An exposed greasy patch bordered by acids poses a double problem: a binder has to cover the hydrocarbon while giving a partner to every polar group it takes out of water. Our target, a PqqD family protein from Streptomyces, offers such a site, with valines and a phenylalanine on helices beside a strand and an acidic loop. The binder is a nanobody. Every structure and every shift in binding here comes from prediction, not measurement.

Target: MGAKIQRSFDVRTDVATGSVLLVKGLDAYELDGVGAKVWTLCDGSNDVDQIADIVSSEYQVDRGVVLNDVTAFVASMLKAGLLEG

Starting nanobody: QVQLVESGGGLVQAGGSLKVSCAASGRSILFLNLAWFRQAPGKEREFVSGIGTSGRTKYADSVKGRFTISRDNTKNTVSLQMDSLKPEDTAVYYCAADLLRGGISRDPEEYDYWGQGTQVTVSS

Predicted structure:
Amino acid sequence: MGAKIQRSFDVRTDVATGSVLLVKGLDAYELDGVGAKVWTLCDGSNDVDQIADIVSSEYQVDRGVVLNDVTAFVASMLKAGLLEG
Amino acid sequence: QVQLVESGGGLVQAGGSLKVSCAASGRSILFLNLAWFRQAPGKEREFVSGIGTSGRTKYADSVKGRFTISRDNTKNTVSLQMDSLKPEDTAVYYCAADLLRGGISRDPEEYDYWGQGTQVTVSS
């Protein structure tokens, strides 16, 4: 069981249909598609395994593949200070 | 690691059509922004087209209306259909990938993974 992943409190979020703009300090990030989906799931309720389950089901992609991709995505966002877990 | 391998390049007469494809291996393209760049002799590598994880696309002005980018997450490929080809489209075409650095970038330095390129030659 892994840590529950949540969005950092100092990230401003602007949500549009199918995309998300994230602002932290002077940095801006735009997410769409599966990246935006994972961002919305990082609400303190889910660990990486749970996110992978949801994404695998929704996008109909092998869970093992999705788990690898979600893990890498979450890791890079944690490193950027956009997520906490 | 992702490996990108382009294919489908060749010689075609002006006005013709050609489809180039890029096969990814080592990981899924599900979380990758994907793009095609091209480089003609003596010129800098330039953006041609990109496609995000949502399927949203961008095109260089010089190719709008003639080129169509597509992605197939189940085959792990990205493709570029090139119609109404002109001699100025002659270049080595490169597939590039970026792990979620925001939206589709026109800047080649924003892409971490590159294929070896495939030559497209358009004769008069």

Numbering is sequential along each chain, with no antibody scheme. Initially, the binder's CDR1 lays Leu30 and Phe31 against target Val34, and Phe31 also reaches Val38, Asp69, Val70 and Phe73. In CDR2, Thr53 and Ser54 hydrogen-bond to target Asp32, while Arg56 pairs with target Glu30. In CDR3, Leu100 rests on target Phe73. This design is the current lead until a mutant outranks it.

S28D/T53I appears detrimental to predicted binding. The mutant cannot be placed reliably, so we reason from the old contacts. Isoleucine lacks the hydroxyl that binder Thr53 offers target Asp32, and the new CDR1 aspartate would lie near target Asp69, another acid. Either could be costly.

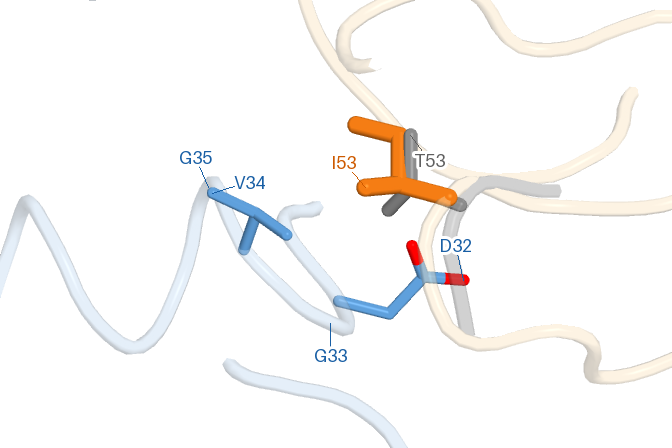
T53I beside target Asp32 and Val34, with the old side chain gray, the new one orange and target residues blue. Dashes in these pictures mark polar contacts in a single prediction; a bond that most other predictions lack is treated as absent in the text.

With N33K/T53R/L99F, the modelled grip on the target tightens. Binder Arg53 replaces threonine's hydrogen bonds with a salt bridge and a backbone hydrogen bond to target Asp32, and leans on Phe73. In CDR3, Phe99 meets target Ala72 and Phe73, where leucine had no lasting contact. Binder position 33 stays off the interface, and Ser54 releases target Asp32. Charge pairing and added burial may both contribute. This mutant becomes the current lead.

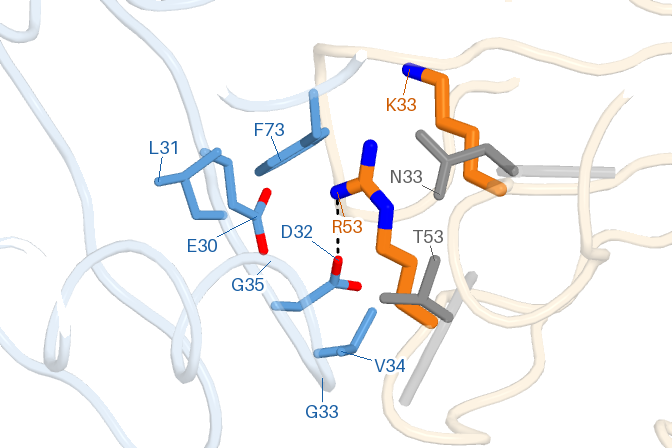
T53R and N33K, with target Asp32, Val34 and Phe73.

The R53T/L100Y/R101P mutation compromises predicted affinity. Binder Tyr100 gains hydrogen bonds to target Asp32 but leaves Tyr29, and Pro101, like the arginine before it, only grazes the strand. Meanwhile, target Asp32 loses its salt bridge and its bond to the binder's Gly103 backbone. Neutral hydroxyls may be a poor substitute for a countercharge.

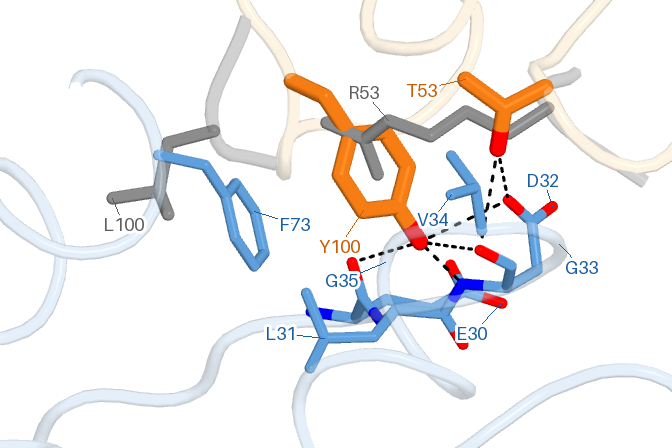
L100Y and R53T among target Leu31, Asp32, Val34 and Phe73.

Set against the current lead, R101N/G103H is computed to bind far better. Where Arg101 merely brushed the strand, binder Asn101 hydrogen-bonds to the backbone of target Ala28 and Glu30 and lies against Tyr29. A short amide can both donate and accept, which plausibly suits exposed backbone. Binder His103 trades glycine's bond to target Asp32 for contact with Glu30. Both changes are carried forward, and the credit cannot be divided.

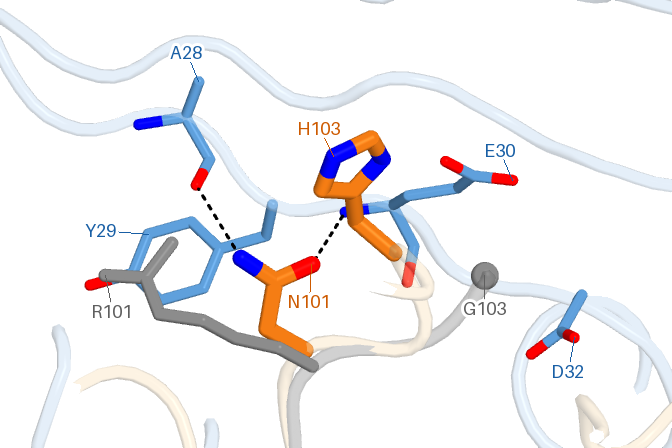
R101N and G103H along target Ala28, Tyr29, Glu30 and Asp32.

Honestly, the D98Q/E110A mutant looks like a step backward in the prediction. Neither CDR3 position holds the target before or after, and CDR1 even gains contacts, so the interface does not explain the loss. These acids may help shape their own loop.

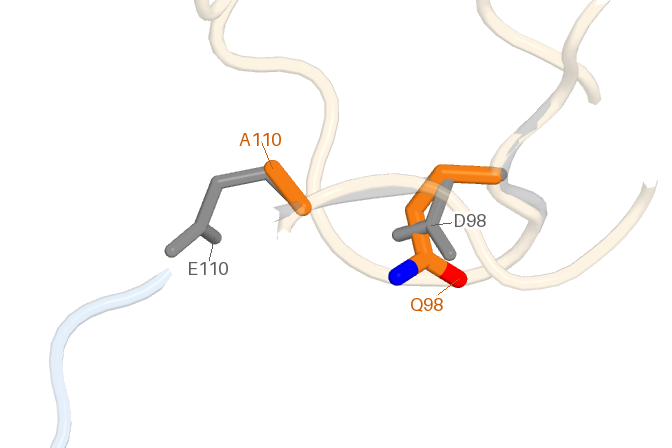
D98Q and E110A, with no target residue near enough to draw.

L32A/L34M appears beneficial to modelled binding. These CDR1 positions also lack steady target contact in either form. Elsewhere, binder Phe31 gains target Val66, while Phe99 withdraws from target Ala72, Phe73 and Ser76. An indirect adjustment of the loops is possible, though the contacts give no clear reason. This mutant becomes the current lead.

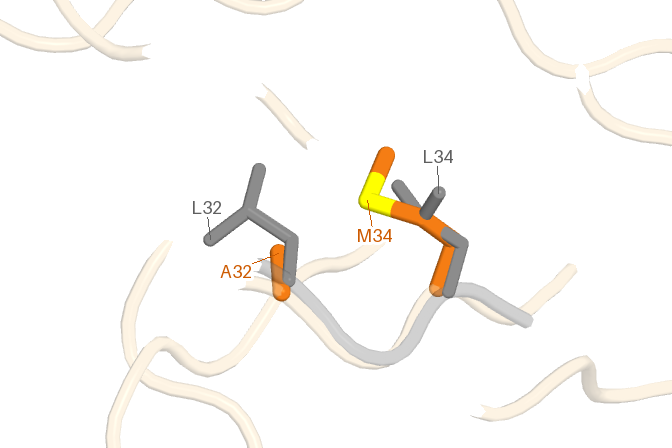
L32A and L34M, with no target residue within drawing range.

The predicted grip of the N101L/H103G mutant loosens sharply. Binder Leu101 touches target Tyr29, Phe73 and Met77, but its side chain cannot reproduce asparagine's hydrogen bonds to the strand, and neighboring Leu100 loses target Tyr29. Binder position 103 only skims target Glu30 either way. Extra hydrocarbon apparently fails to pay for the lost polar bonds.

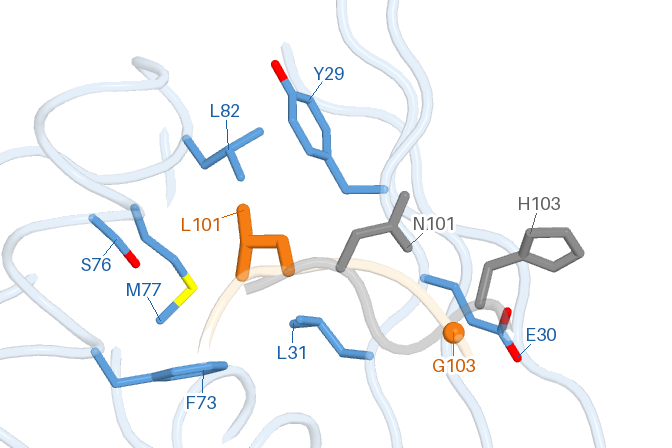
N101L and H103G, with target Tyr29, Glu30, Phe73 and Met77.

The G52S/L100M mutation is expected to compromise affinity. Binder Ser52 hydrogen-bonds to target Asp32, which glycine hardly reached, and Met100 adds target Ser76 to leucine's contacts with Tyr29 and Met77. However, binder Asn101 loses its bond to target Ala28, and Phe31 loses target Val66. Local gains may be disturbing better contacts elsewhere.

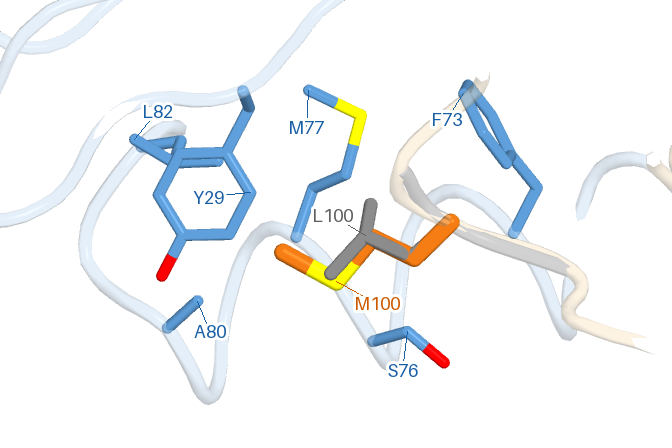
L100M near target Tyr29, Ser76 and Met77.

Compared with the current lead, L30V/H103Y shows far inferior predicted binding. No trustworthy pose emerges. Binder Leu30 had spanned target Val34 and Tyr59, and valine may be too short for that job. A bulkier residue at binder position 103, formerly just brushing target Glu30, could also interfere.

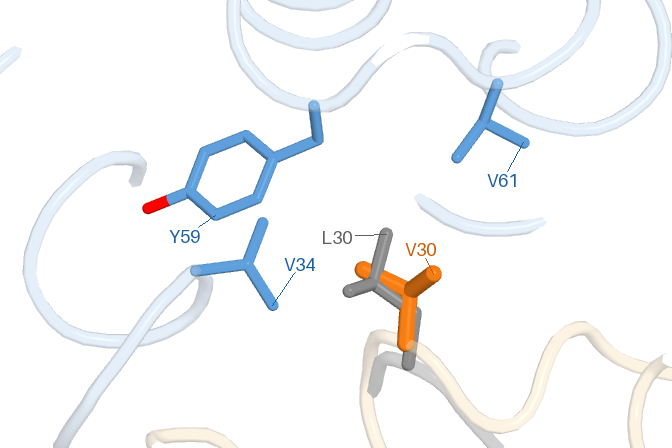
L30V beside target Val34, Tyr59 and Val61.

Frankly, L30S/N101S looks like a long step backward in the model. Its placement is uncertain, but we can see what is at risk. Serine gives up the hydrocarbon that binder Leu30 laid on target Val34 and Tyr59, and at position 101 it probably cannot bridge the target's strand backbone as asparagine does.

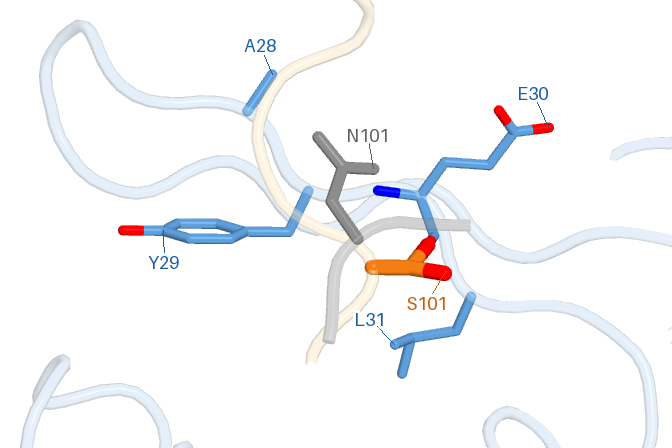
N101S next to target Ala28, Tyr29 and Glu30.

R27Y/G102N appears severely detrimental to computed binding. The mutant has no dependable pose. In the current lead, binder Arg27 rests on target Ala72, and Gly102 bonds backbone to backbone with target Glu30. Such a close approach may need glycine's small size or conformational freedom, although the CDR1 change could matter too.

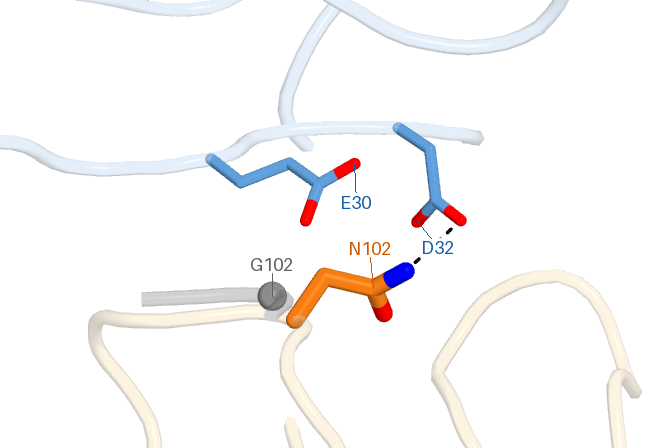
G102N near target Glu30 and Asp32.

With S28T/N101L/H103G, the modelled grip slackens greatly. Binder Leu101 again exchanges strand hydrogen bonds for nonpolar contact, and position 103 remains marginal. Binder Thr28 touches target Val65 but loses serine's backbone bond to Asp69. The added CDR1 change does not rescue the pair seen earlier.

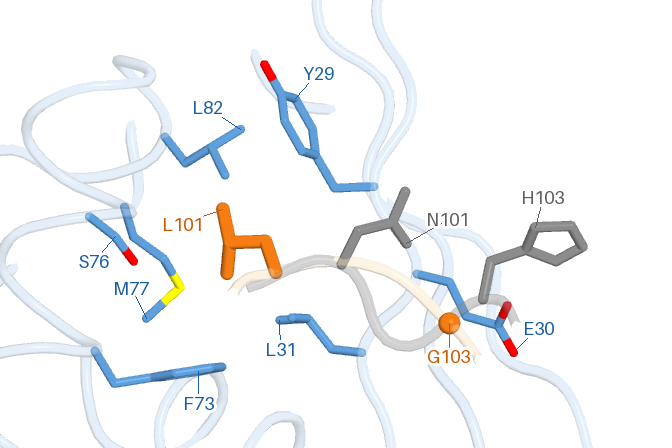
N101L and H103G in the triple mutant, with target Tyr29, Glu30, Phe73 and Met77.

The F31T/G102L mutation badly compromises predicted affinity. No convincing complex results. Binder Phe31 had nestled among target Val34, Val66, Asp69, Val70 and Phe73, a surface threonine is probably too small to cover. Leucine at binder position 102 may also obstruct the backbone pairing with target Glu30.

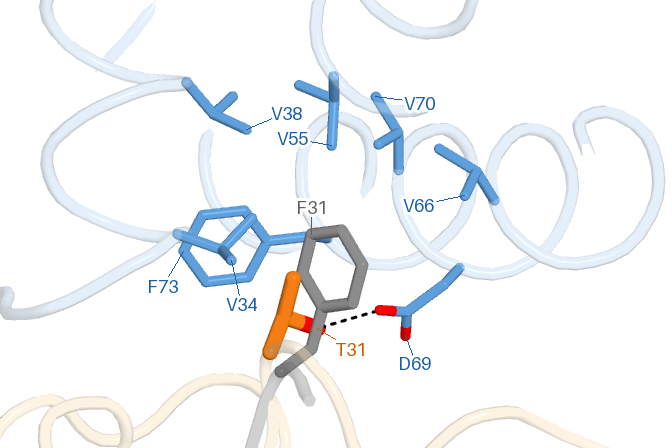
F31T amid target Val34, Val66, Asp69, Val70 and Phe73.

When R56S/L100I is set against the current lead, its computed binding is far inferior. Binder position 56 now has no steady contact as either residue. Binder Ile100 keeps target Tyr29 but swaps Met77 for Ser76, and Ser54 loses its backbone bond to target Asp32. Branching nearer the backbone may fit poorly, but these modest shifts hardly explain so large a loss.

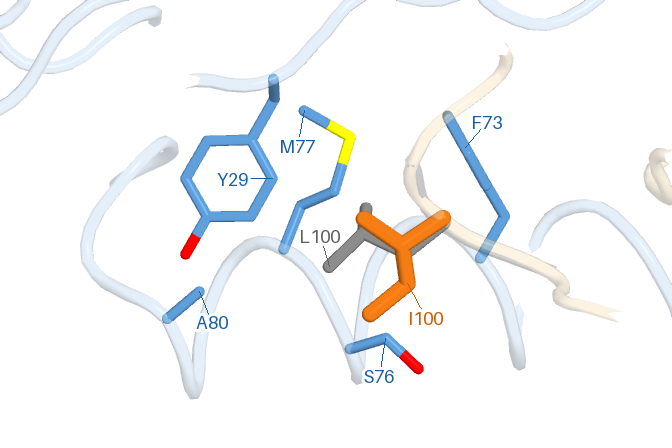
L100I beside target Tyr29, Ser76 and Met77.

Honestly, the prediction for G26Q/G102H looks like a major setback. The new contacts cannot be read with confidence. Binder Gly26 scarcely met target Asn68, whereas Gly102 paired with the Glu30 backbone. Crowding at the strand is a reasonable guess, though either glycine may support its loop's shape.

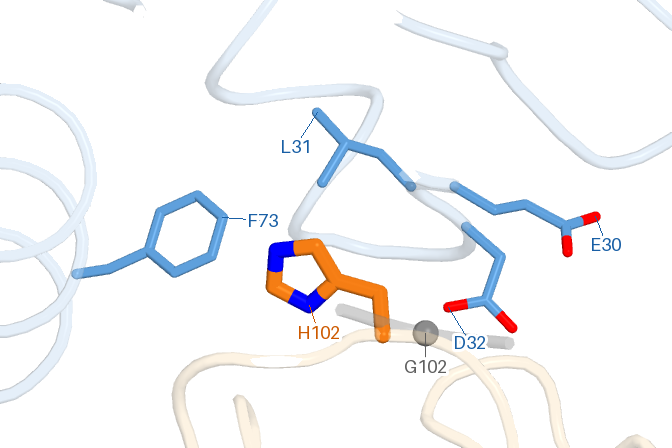
G102H with target Glu30, Leu31, Asp32 and Phe73.

S54H/R56L appears strongly detrimental to predicted binding. This mutant also lacks a reliable pose. Binder Ser54 had bonded through its backbone to target Asp32, and a histidine ring may crowd that loop. Binder Arg56 had no stable partner, but its charge may still help near an acidic surface.

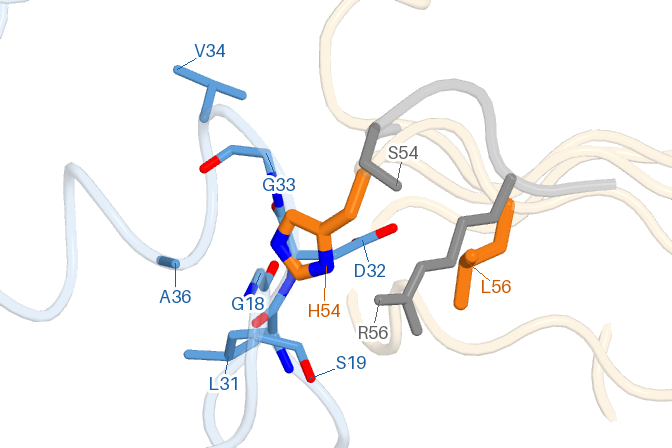
S54H and R56L laid onto the earlier design's pose, near target Asp32, Gly33 and Val34.

The best design overall carries L32A/N33K/L34M/T53R/L99F/R101N/G103H. It is predicted to bind far better than the starting nanobody, and its interface is modelled with confidence.

Final nanobody: QVQLVESGGGLVQAGGSLKVSCAASGRSILFAKMAWFRQAPGKEREFVSGIGRSGRTKYADSVKGRFTISRDNTKNTVSLQMDSLKPEDTAVYYCAADFLNGHISRDPEEYDYWGQGTQVTVSS

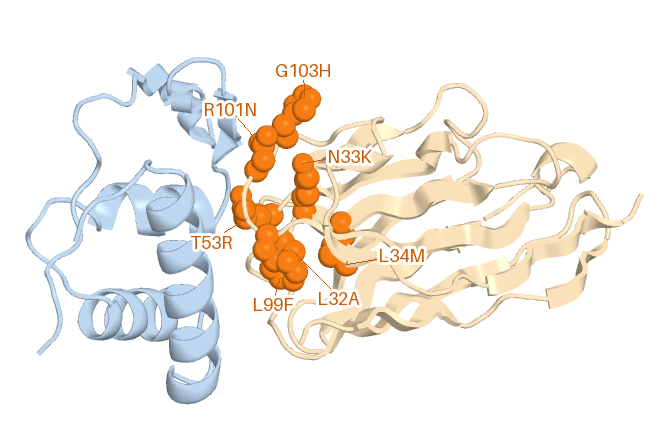
The whole final complex, with the target pale blue, the binder pale orange and side chains that differ from the start as orange spheres.

What does this target want? On its helices, the predictions favor substantial nonpolar side chains from CDR1: Leu30 over target Val34 and Tyr59, and aromatic Phe31 among the valines and Phe73. At target Asp32, they favor a positive partner, binder Arg53, with a small Ser54 alongside. Along the strand, they favor binder Leu100 against target Tyr29 and Met77, an amide at binder position 101 to satisfy the target's backbone, and glycine at 102 for a close approach.

They disfavor shrinking the CDR1 hydrophobic anchors, replacing that amide with hydrocarbon, adding a side chain at binder position 102, and neutralizing binder Asp98 and Glu110 together. Since the changes all come in groups, each single-position preference remains an inference. The broad pattern is that matching polar groups to polar partners seems to count for more than simply adding contact.